The target was the gammaproteobacterial ribosome assembly RNA-binding protein YhbY: MELSERQKRYLRALGHRLQPVVRLGAAGASEAVVQELDRALAHHELLKVKVRAADRRQRDALLARLCEATGAALVLRIGHTALLYRPRPEDPRIKLPPP

Starting antibody Fv, with heavy (HC) and light (LC) chains each numbered sequentially: VH: EVQLVESGGGLVQPGGSLRLSCAASGFTIGDYWIHWVRQAPGKGLEWVASIFHDYGVTYYADSVKGRFTISADTSKNTAYLQMNSLRAEDTAVYYCARDAPYVGIGPVLDYWGQGTLVTVSS VL: DIQMTQSPSSLSASVGDRVTITCRASQSIDDDLAWYQQKPGKAPKLLIYSASTLQSGVPSRFSGSRSGTDFTLTISSLQPEDFATYYCQQSYRTSLTFGEGTKVEIK

Predicted complex (target, then binder):
Amino acid sequence: MELSERQKRYLRALGHRLQPVVRLGAAGASEAVVQELDRALAHHELLKVKVRAADRRQRDALLARLCEATGAALVLRIGHTALLYRPRPEDPRIKLPPP
Amino acid sequence: EVQLVESGGGLVQPGGSLRLSCAASGFTIGDYWIHWVRQAPGKGLEWVASIFHDYGVTYYADSVKGRFTISADTSKNTAYLQMNSLRAEDTAVYYCARDAPYVGIGPVLDYWGQGTLVTVSS
Amino acid sequence: DIQMTQSPSSLSASVGDRVTITCRASQSIDDDLAWYQQKPGKAPKLLIYSASTLQSGVPSRFSGSRSGTDFTLTISSLQPEDFATYYCQQSYRTSLTFGEGTKVEIK
């Protein structure tokens, strides 16, 4: 999905102090991890994941794979933490500001 | 300890202006959602405006859009509500409150100031 | 948008009574509901968040529960300091929507 800078700032503000709800290890994006992330996104819409990877390239590749598998947008990536967003299809909890 | 102290309320004529202040202590105001919530005499609670200063994000209730401006000054650790074109229906006690960031994405207000009374009357 | 309907609007009770206040959401909001207590001339005070989690420092006689879209605040044994107005608030969406309030009065 495509988010404006205003919408990204809004989501970053909402997520600023959220705690990670999914932790990703060096084992990568297993089917079980994708299913866990999918359920968490359906419930929360906006959430943090903690990523433990050997280097920056592996971390970014893992996040890209997870976003593709779940349909989530990557809102922010800082250090070992990423902020992911996926609205509910019909009645989202988060009302984004106009672009 | 976390504290919020409102000031700037008073008596003002319709069409007039007031600026409310919300001085914060015990936390950095720019790191949290700050909300203004008002309560007309004998009535319930009504949200007015919200700010997350460090991300440059502000929101307003439809009833105050275009008339009120929420802002903050991190050097003074203070939020403000500039109220212009005041109407009789804006008469209320105005509270500022801090969002409890651990509870998820919907706001939950864990600390409130004591409130400041704004009376809009001829 | 999500409307929060509180009942009753007021009630009278004696010290020691079990008091129950209900808040109904106009749609599913999961457990995302907060309860506030407000005494005359004072700011609201957070009692409960996430439907049933007590805020730090809140006495254990307060409890919250959920059944579908119906949320309940219970005071197991009413104390003199509990005479106040109680508000629910949905914390499911980013908007702040309060119930109309329930005034708990002596006798």
């Amino acid at each position: 999905m495509e988010l404006s800078e205003r919408q990204k700032r809004y989501l970053r503000a909402l997520g600023h102090r959220l705690q990670p709800v999914v932790r990703l290890g060096a084992a990568g994006a297993s089917e079980a991890v994708v299913q866990e992330l999918d359920r968490a996104l359906a419930h929360h819409e906006l959430l943090k994941v903690k990523v433990r990877a050997a280097d920056r390239r592996q971390r970014d590749a893992l996040l890209a794979r997870l976003c593709e598998a779940t349909g989530a947008a990557l809102v922010l990536r800082i250090g070992h933490t990423a902020l992911l967003y996926r609205p509910r299809p019909e009645d989202p909890r988060i009302k984004l500001p106009p672009p | 300890e976390v504290q919020l102290v409102e000031s700037g309320g008073g008596l003002v004529q319709p069409g007039g202006s007031l600026r409310l202040s919300c001085a914060a202590s015990g936390f950095t105001i720019g790191d949290y959602w700050i909300h203004w919530v008002r309560q007309a005499p004998g009535k319930g609670l009504e949200w007015v405006a919200s700010i997350f200063h460090d991300y440059g994000v502000t929101y307003y209730a439809d009833s105050v859009k275009g008339r009120f401006t929420i802002s903050a000054d991190t050097s003074k650790n203070t939020a403000y509500l500039q109220m212009n074109s005041l109407r009789a229906e804006d008469t209320a006690v105005y509270y500022c409150a801090r969002d409890a960031p651990y509870v998820g994405i919907g706001p939950v207000l864990d600390y409130w100031g004591q409130g400041t009374l704004v009376t809009v009357s001829s | 948008d999500i409307q929060m309907t509180q009942s009753p609007s007021s009630l009278s009770a004696s010290v020691g009574d079990r008091v129950t206040i209900t808040c109904r959401a106009s749609q599913s909001i999961d457990d995302d509901l907060a309860w506030y207590q407000q005494k005359p001339g004072k700011a609201p005070k957070l009692l409960i968040y996430s439907a049933s989690t007590l805020q730090s420092g809140v006495p254990s006689r307060f409890s919250g529960s959920r059944s579908g879209t119906d949320f309940t605040l219970t005071i197991s044994s009413l104390q003199p300091e509990d005479f106040a107005t109680y508000y629910c608030q949905q914390s499911y969406r980013t908007s702040l929507t309060f119930g109309e309030g329930t005034k708990v009065e002596i006798k």

All structures and binding outcomes here were predicted computationally, and none came from an assay.

With HC F52M + LC D30G, predicted binding to the target rose. In CDR-H2, methionine lay against the target's helical A13 and H16 as phenylalanine had, so that contact apparently needed no aromatic ring. The CDR-L1 glycine gave up only glancing contacts with target R88 and R93. Elsewhere, HC Y59 gained a hydrogen bond to target Y10, and CDR-H3 engaged target Q19 and V21. Both swaps entered the running best, though neither could be credited alone.

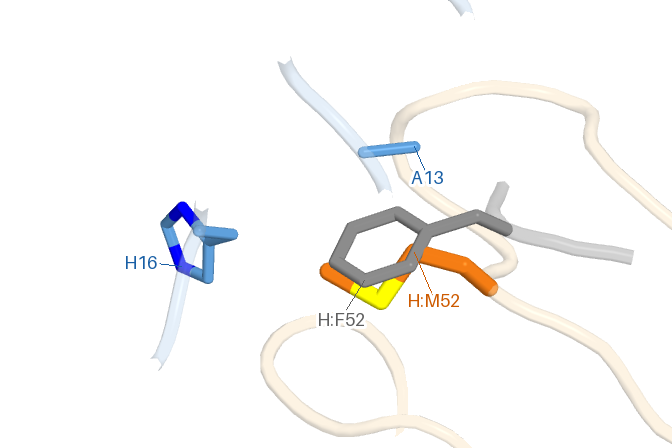
HC F52M beside target A13 and H16, with the old side chain in gray, the new one in orange and target residues in blue. Throughout, dashed lines are the polar contacts of just the one model drawn; some don't hold up in repeat predictions, and the text doesn't count them.

Swapping in HC G104W + LC R93K gave a far weaker predicted binder. The CDR-H3 glycine had grazed target L18 and H44, while the CDR-L3 arginine had formed a salt bridge with target D91 and a hydrogen bond to the backbone of target P92. The design could not be placed reliably, leaving its new contacts unknown, and it was set aside.

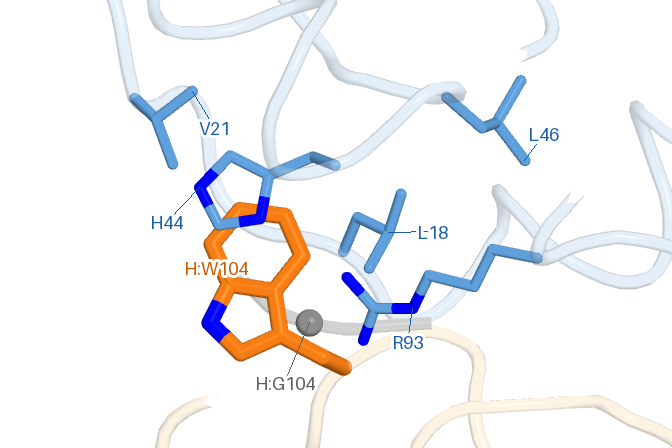
HC G104W with target L18, V21, H44, L46 and R93.

After HC P101K + LC R93G, computed affinity was far lower than that of the running best. The CDR-H3 proline had rested on target R17, and glycine at LC 93 left no side chain to pair with target D91. Losing that charge pair may have mattered, but no dependable complex emerged to show it.

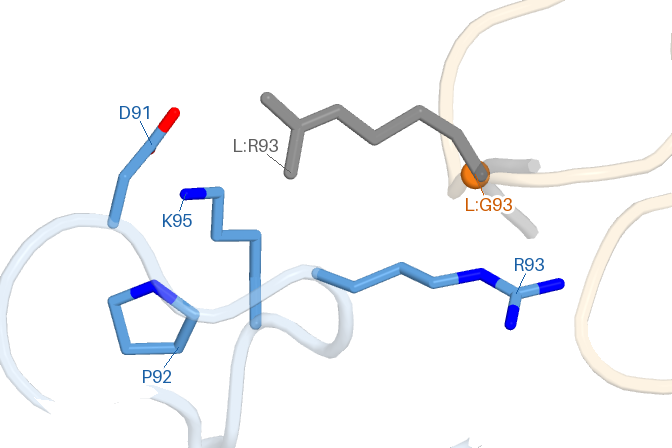
LC R93G with target D91, P92, R93 and K95.

The next design carried HC Y55K + LC Q27N, and predicted affinity worsened sharply. The CDR-H2 tyrosine had covered target R12, A13 and H16 and hydrogen-bonded to the histidine, whereas the CDR-L1 glutamine had only brushed target D91. The lost ring was therefore the likelier cause, although the new binding geometry was uncertain.

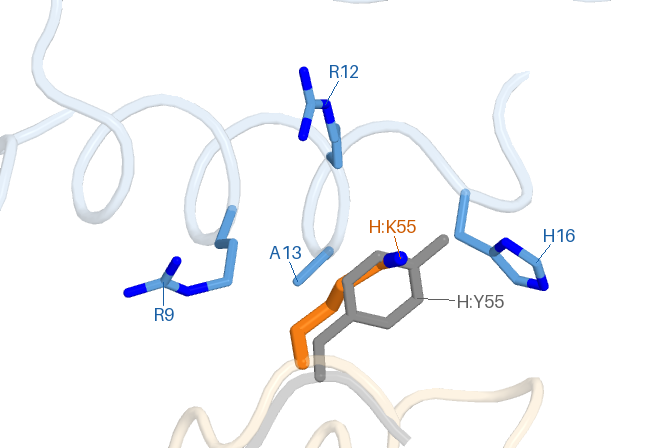
HC Y55K, superimposed on the earlier pose, with target R9, R12, A13 and H16.

Modelled against the target, HC P101K + HC G104W showed a large loss in affinity. The swaps replaced the proline on target R17 and the glycine near target L18 and H44. Both residue types have unusual backbone preferences, so CDR-H3 may have changed shape, but there was no trustworthy structure to check.

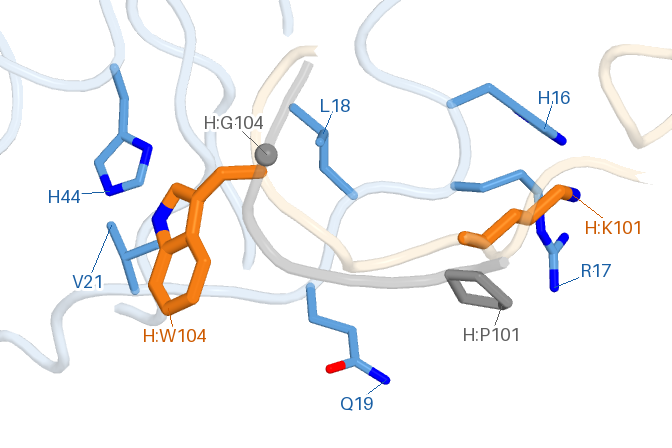
HC P101K + HC G104W, superimposed on the earlier pose, with target H16 to Q19, V21 and H44.

Given HC Y102H + HC G104W, predicted binding dropped steeply. HC Y102 had made a main-chain hydrogen bond with target Q19, which histidine could in principle retain. Suspicion fell on the tryptophan, shared with earlier weakened designs, although it was not isolated and the binder's position remained unresolved.

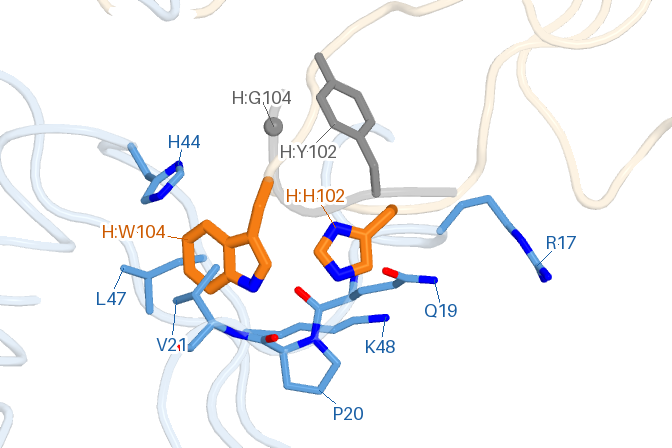
HC Y102H + HC G104W, superimposed on the earlier pose, with target R17, Q19, V21 and H44.

With HC D99T + LC R93I swapped in, the binder ended up much weaker in the prediction. The CDR-H3 aspartate had been just within reach of target R17, and the LC arginine had paired with target D91. Neutral replacements could complement neither charge, a plausible cost that the poorly defined complex could not confirm.

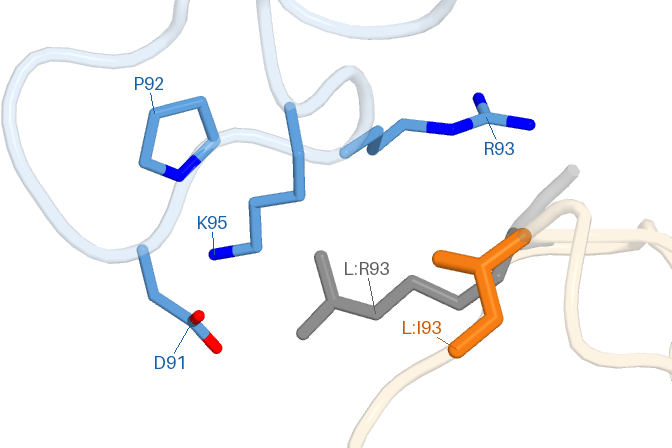
LC R93I, superimposed on the earlier pose, with target D91, P92, R93 and K95.

After HC Y32N + HC Y102D, expected affinity was lower. The CDR-H1 asparagine kept a hydrogen bond to target R17 but lost the tyrosine's packing there. HC D102 shifted its backbone bond from target Q19 to R17 while still hydrogen-bonding to Q19, and HC V103 lost its hold on target Q19 and V21. The polar contacts apparently did not repay the lost packing, and the running best stood.

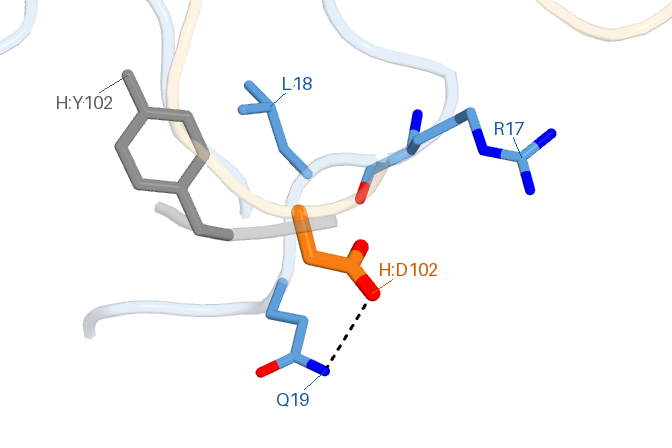
HC Y102D with target R17, L18 and Q19.

The design HC P101K + LC T94Q showed a gain in predicted affinity and became the running best. The lysine only skimmed target H16 and R17, and the CDR-L3 glutamine leaned on target Y10, whereas threonine had met L14. HC W33 gained packing on target R17, and the HC Y102 backbone bond moved to that arginine, while HC Y59 let go of target Y10. These mixed changes did not clearly explain the gain, but lysine at HC 101 was evidently tolerated in this combination.

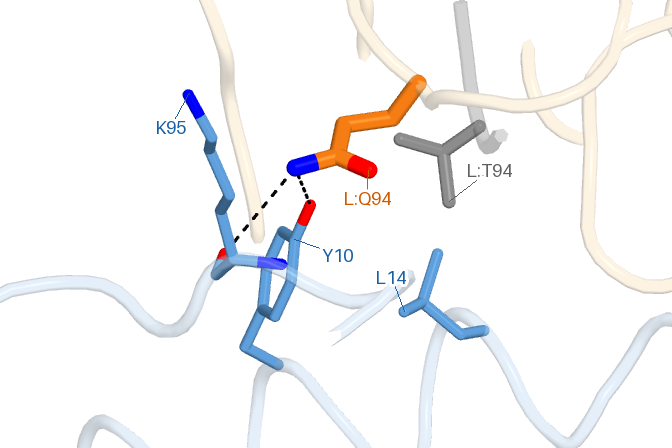
LC T94Q with target Y10, L14 and K95.

Next came HC D99Q + LC Y92D, and computed affinity worsened greatly. In the running best, HC D99 now formed a salt bridge with target R17, while LC Y92 hydrogen-bonded to target R88 and lay against target R93. No reliable arrangement was found, but removing the bridging charge and the aromatic surface could have weakened both sites.

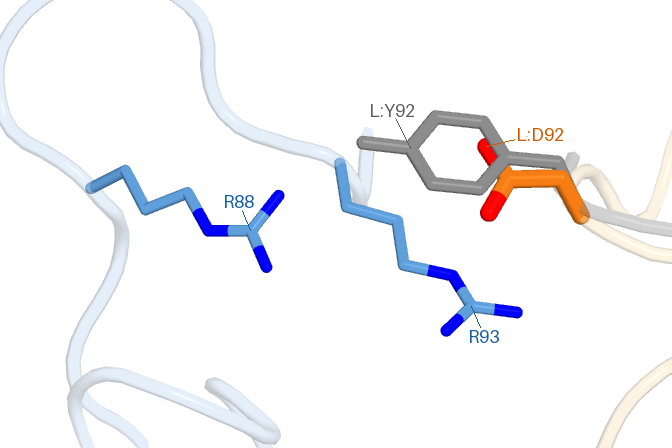
LC Y92D, superimposed on the earlier pose, with target R88 and R93.

Predicted binding fell sharply with HC M52Q + HC G106E. The methionine had sat against target A13 and H16, and the CDR-H3 glycine had lightly touched target R17 and R93. A polar amide may have suited the alanine poorly, or glutamate may have lacked room despite the nearby positive charges. The modelled complex was too uncertain to decide.

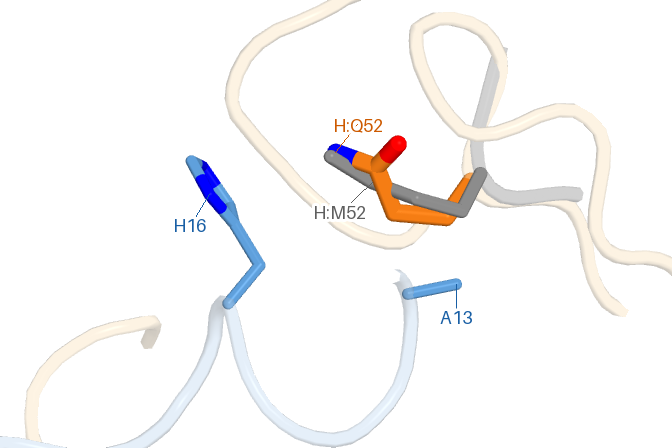
HC M52Q, superimposed on the earlier pose, with target A13 and H16.

Swapping in HC Y59V + HC I105L produced a stronger predicted binder, the new running best. The CDR-H2 tyrosine had no lasting contact by then, and valine just reached target Y10. In CDR-H3, leucine kept isoleucine's backbone bond to target R17 and its packing on target L18, L46, R93 and I94, but not L14. LC Q94 took up target L14, and HC K101 settled against target H16, suggesting a better overall fit that could not be assigned to either swap.

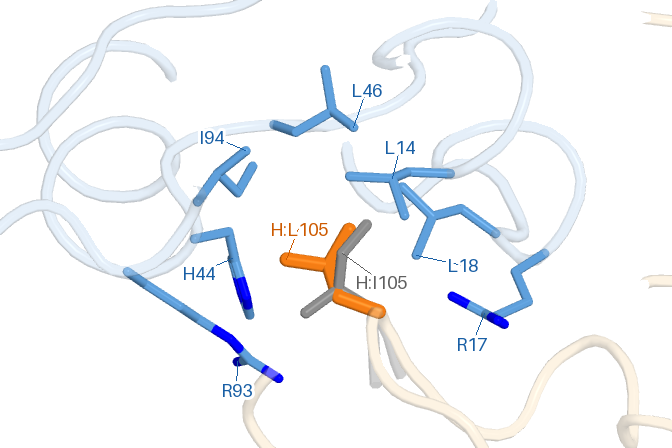
HC I105L with target L14, R17, L18, L46, R93 and I94.

After HC G104W + LC R93K on this newer background, predicted affinity was lower, a smaller setback than the pair had caused before. Tryptophan reached target V21 and H44, and lysine preserved the salt bridge to target D91 but lost arginine's hydrogen bond to the target R93 backbone. HC W33, HC K101 and HC Y102 lost packing on target R17, H16 and L18, respectively, so the bulky ring may have made its contacts at their expense.

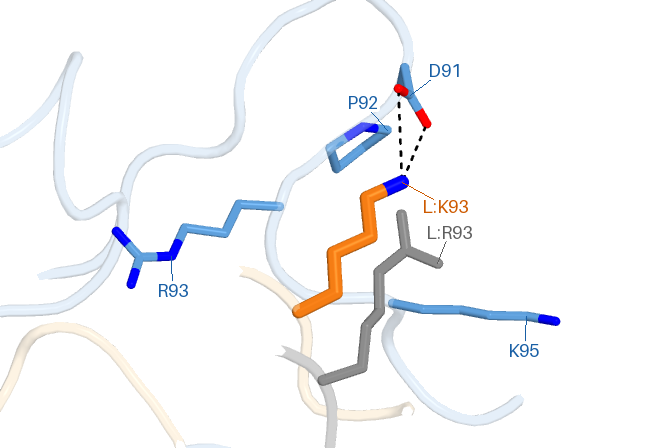
LC R93K with target D91, P92, R93 and K95.

A further design combined HC Y55P + HC D99L, and modelled affinity worsened markedly. Proline contacted target R9, R12 and A13 but lacked tyrosine's packing and hydrogen bond with target H16. Leucine touched target R17 without replacing aspartate's salt bridge. Nonpolar contact seemed a poor substitute for these polar interactions.

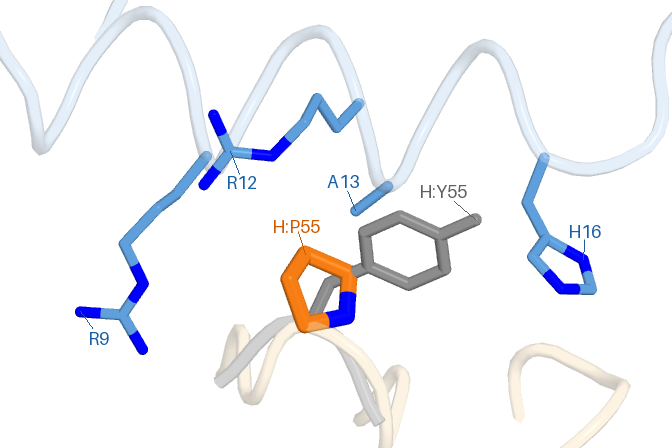
HC Y55P with target R9, R12, A13 and H16.

Assessed against the target, HC Y55K + HC G56S gave a large loss in predicted affinity. Lysine made no stable contact where tyrosine had covered the helix, while serine, like glycine, merely grazed target R9. Hydrogen bonds from HC D31 to target H16 and from HC W33 to target A13 also disappeared. A flexible cation was probably ill suited to a surface bearing target R9 and R12.

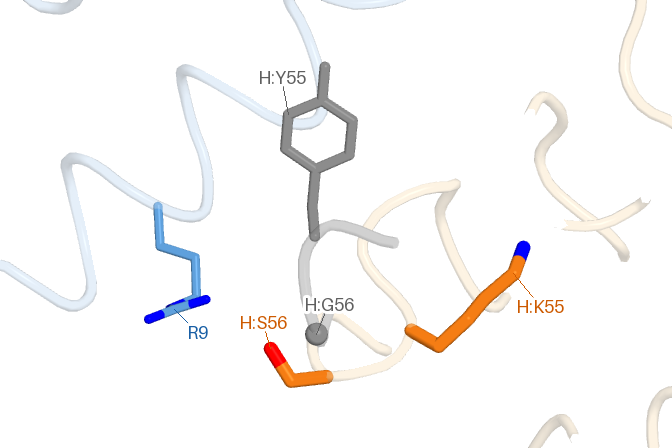
HC Y55K + HC G56S near target R9, with the old binder superimposed on the new pose.

The best design overall carried HC F52M + HC Y59V + HC P101K + HC I105L + LC D30G + LC T94Q and was predicted to bind far better than the starting antibody: VH: EVQLVESGGGLVQPGGSLRLSCAASGFTIGDYWIHWVRQAPGKGLEWVASIMHDYGVTVYADSVKGRFTISADTSKNTAYLQMNSLRAEDTAVYYCARDAKYVGLGPVLDYWGQGTLVTVSS VL: DIQMTQSPSSLSASVGDRVTITCRASQSIGDDLAWYQQKPGKAPKLLIYSASTLQSGVPSRFSGSRSGTDFTLTISSLQPEDFATYYCQQSYRQSLTFGEGTKVEIK

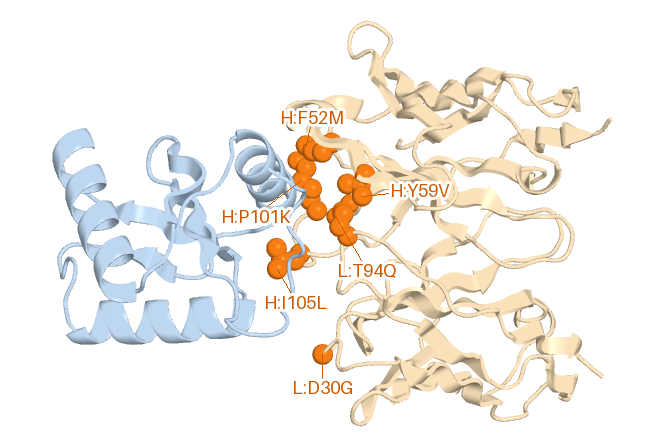
The whole final complex, with the target in pale blue, the binder in pale orange and side chains that differ from the start as orange spheres.

The predictions favored a binder that combined packing with polar contacts along the target helix from R9 to R17. Tyrosine at HC 55 supplied a ring and a hydrogen bond at target H16, supported by nonpolar HC W33, HC M52 and HC V57 around target A13. HC D31 also hydrogen-bonded to target H16, while acidic HC D99, polar LC Q94 and the backbones of HC Y102 and HC L105 held target R17. An aliphatic side chain at HC 105 suited the hydrophobic patch of target L18, L46 and I94. The target's charged loop was matched by acidic LC D32 and aromatic LC Y92 at target R93, and by arginine at LC 93 opposite target D91.

Because the swaps came in pairs, individual preferences remained inferences. Within that limit, the predictions argued against replacing HC Y55, HC D99 or LC R93, putting large side chains at HC G104 or HC G106, and trading the packing of HC Y32, HC M52, HC Y102 or LC Y92 for more polar groups.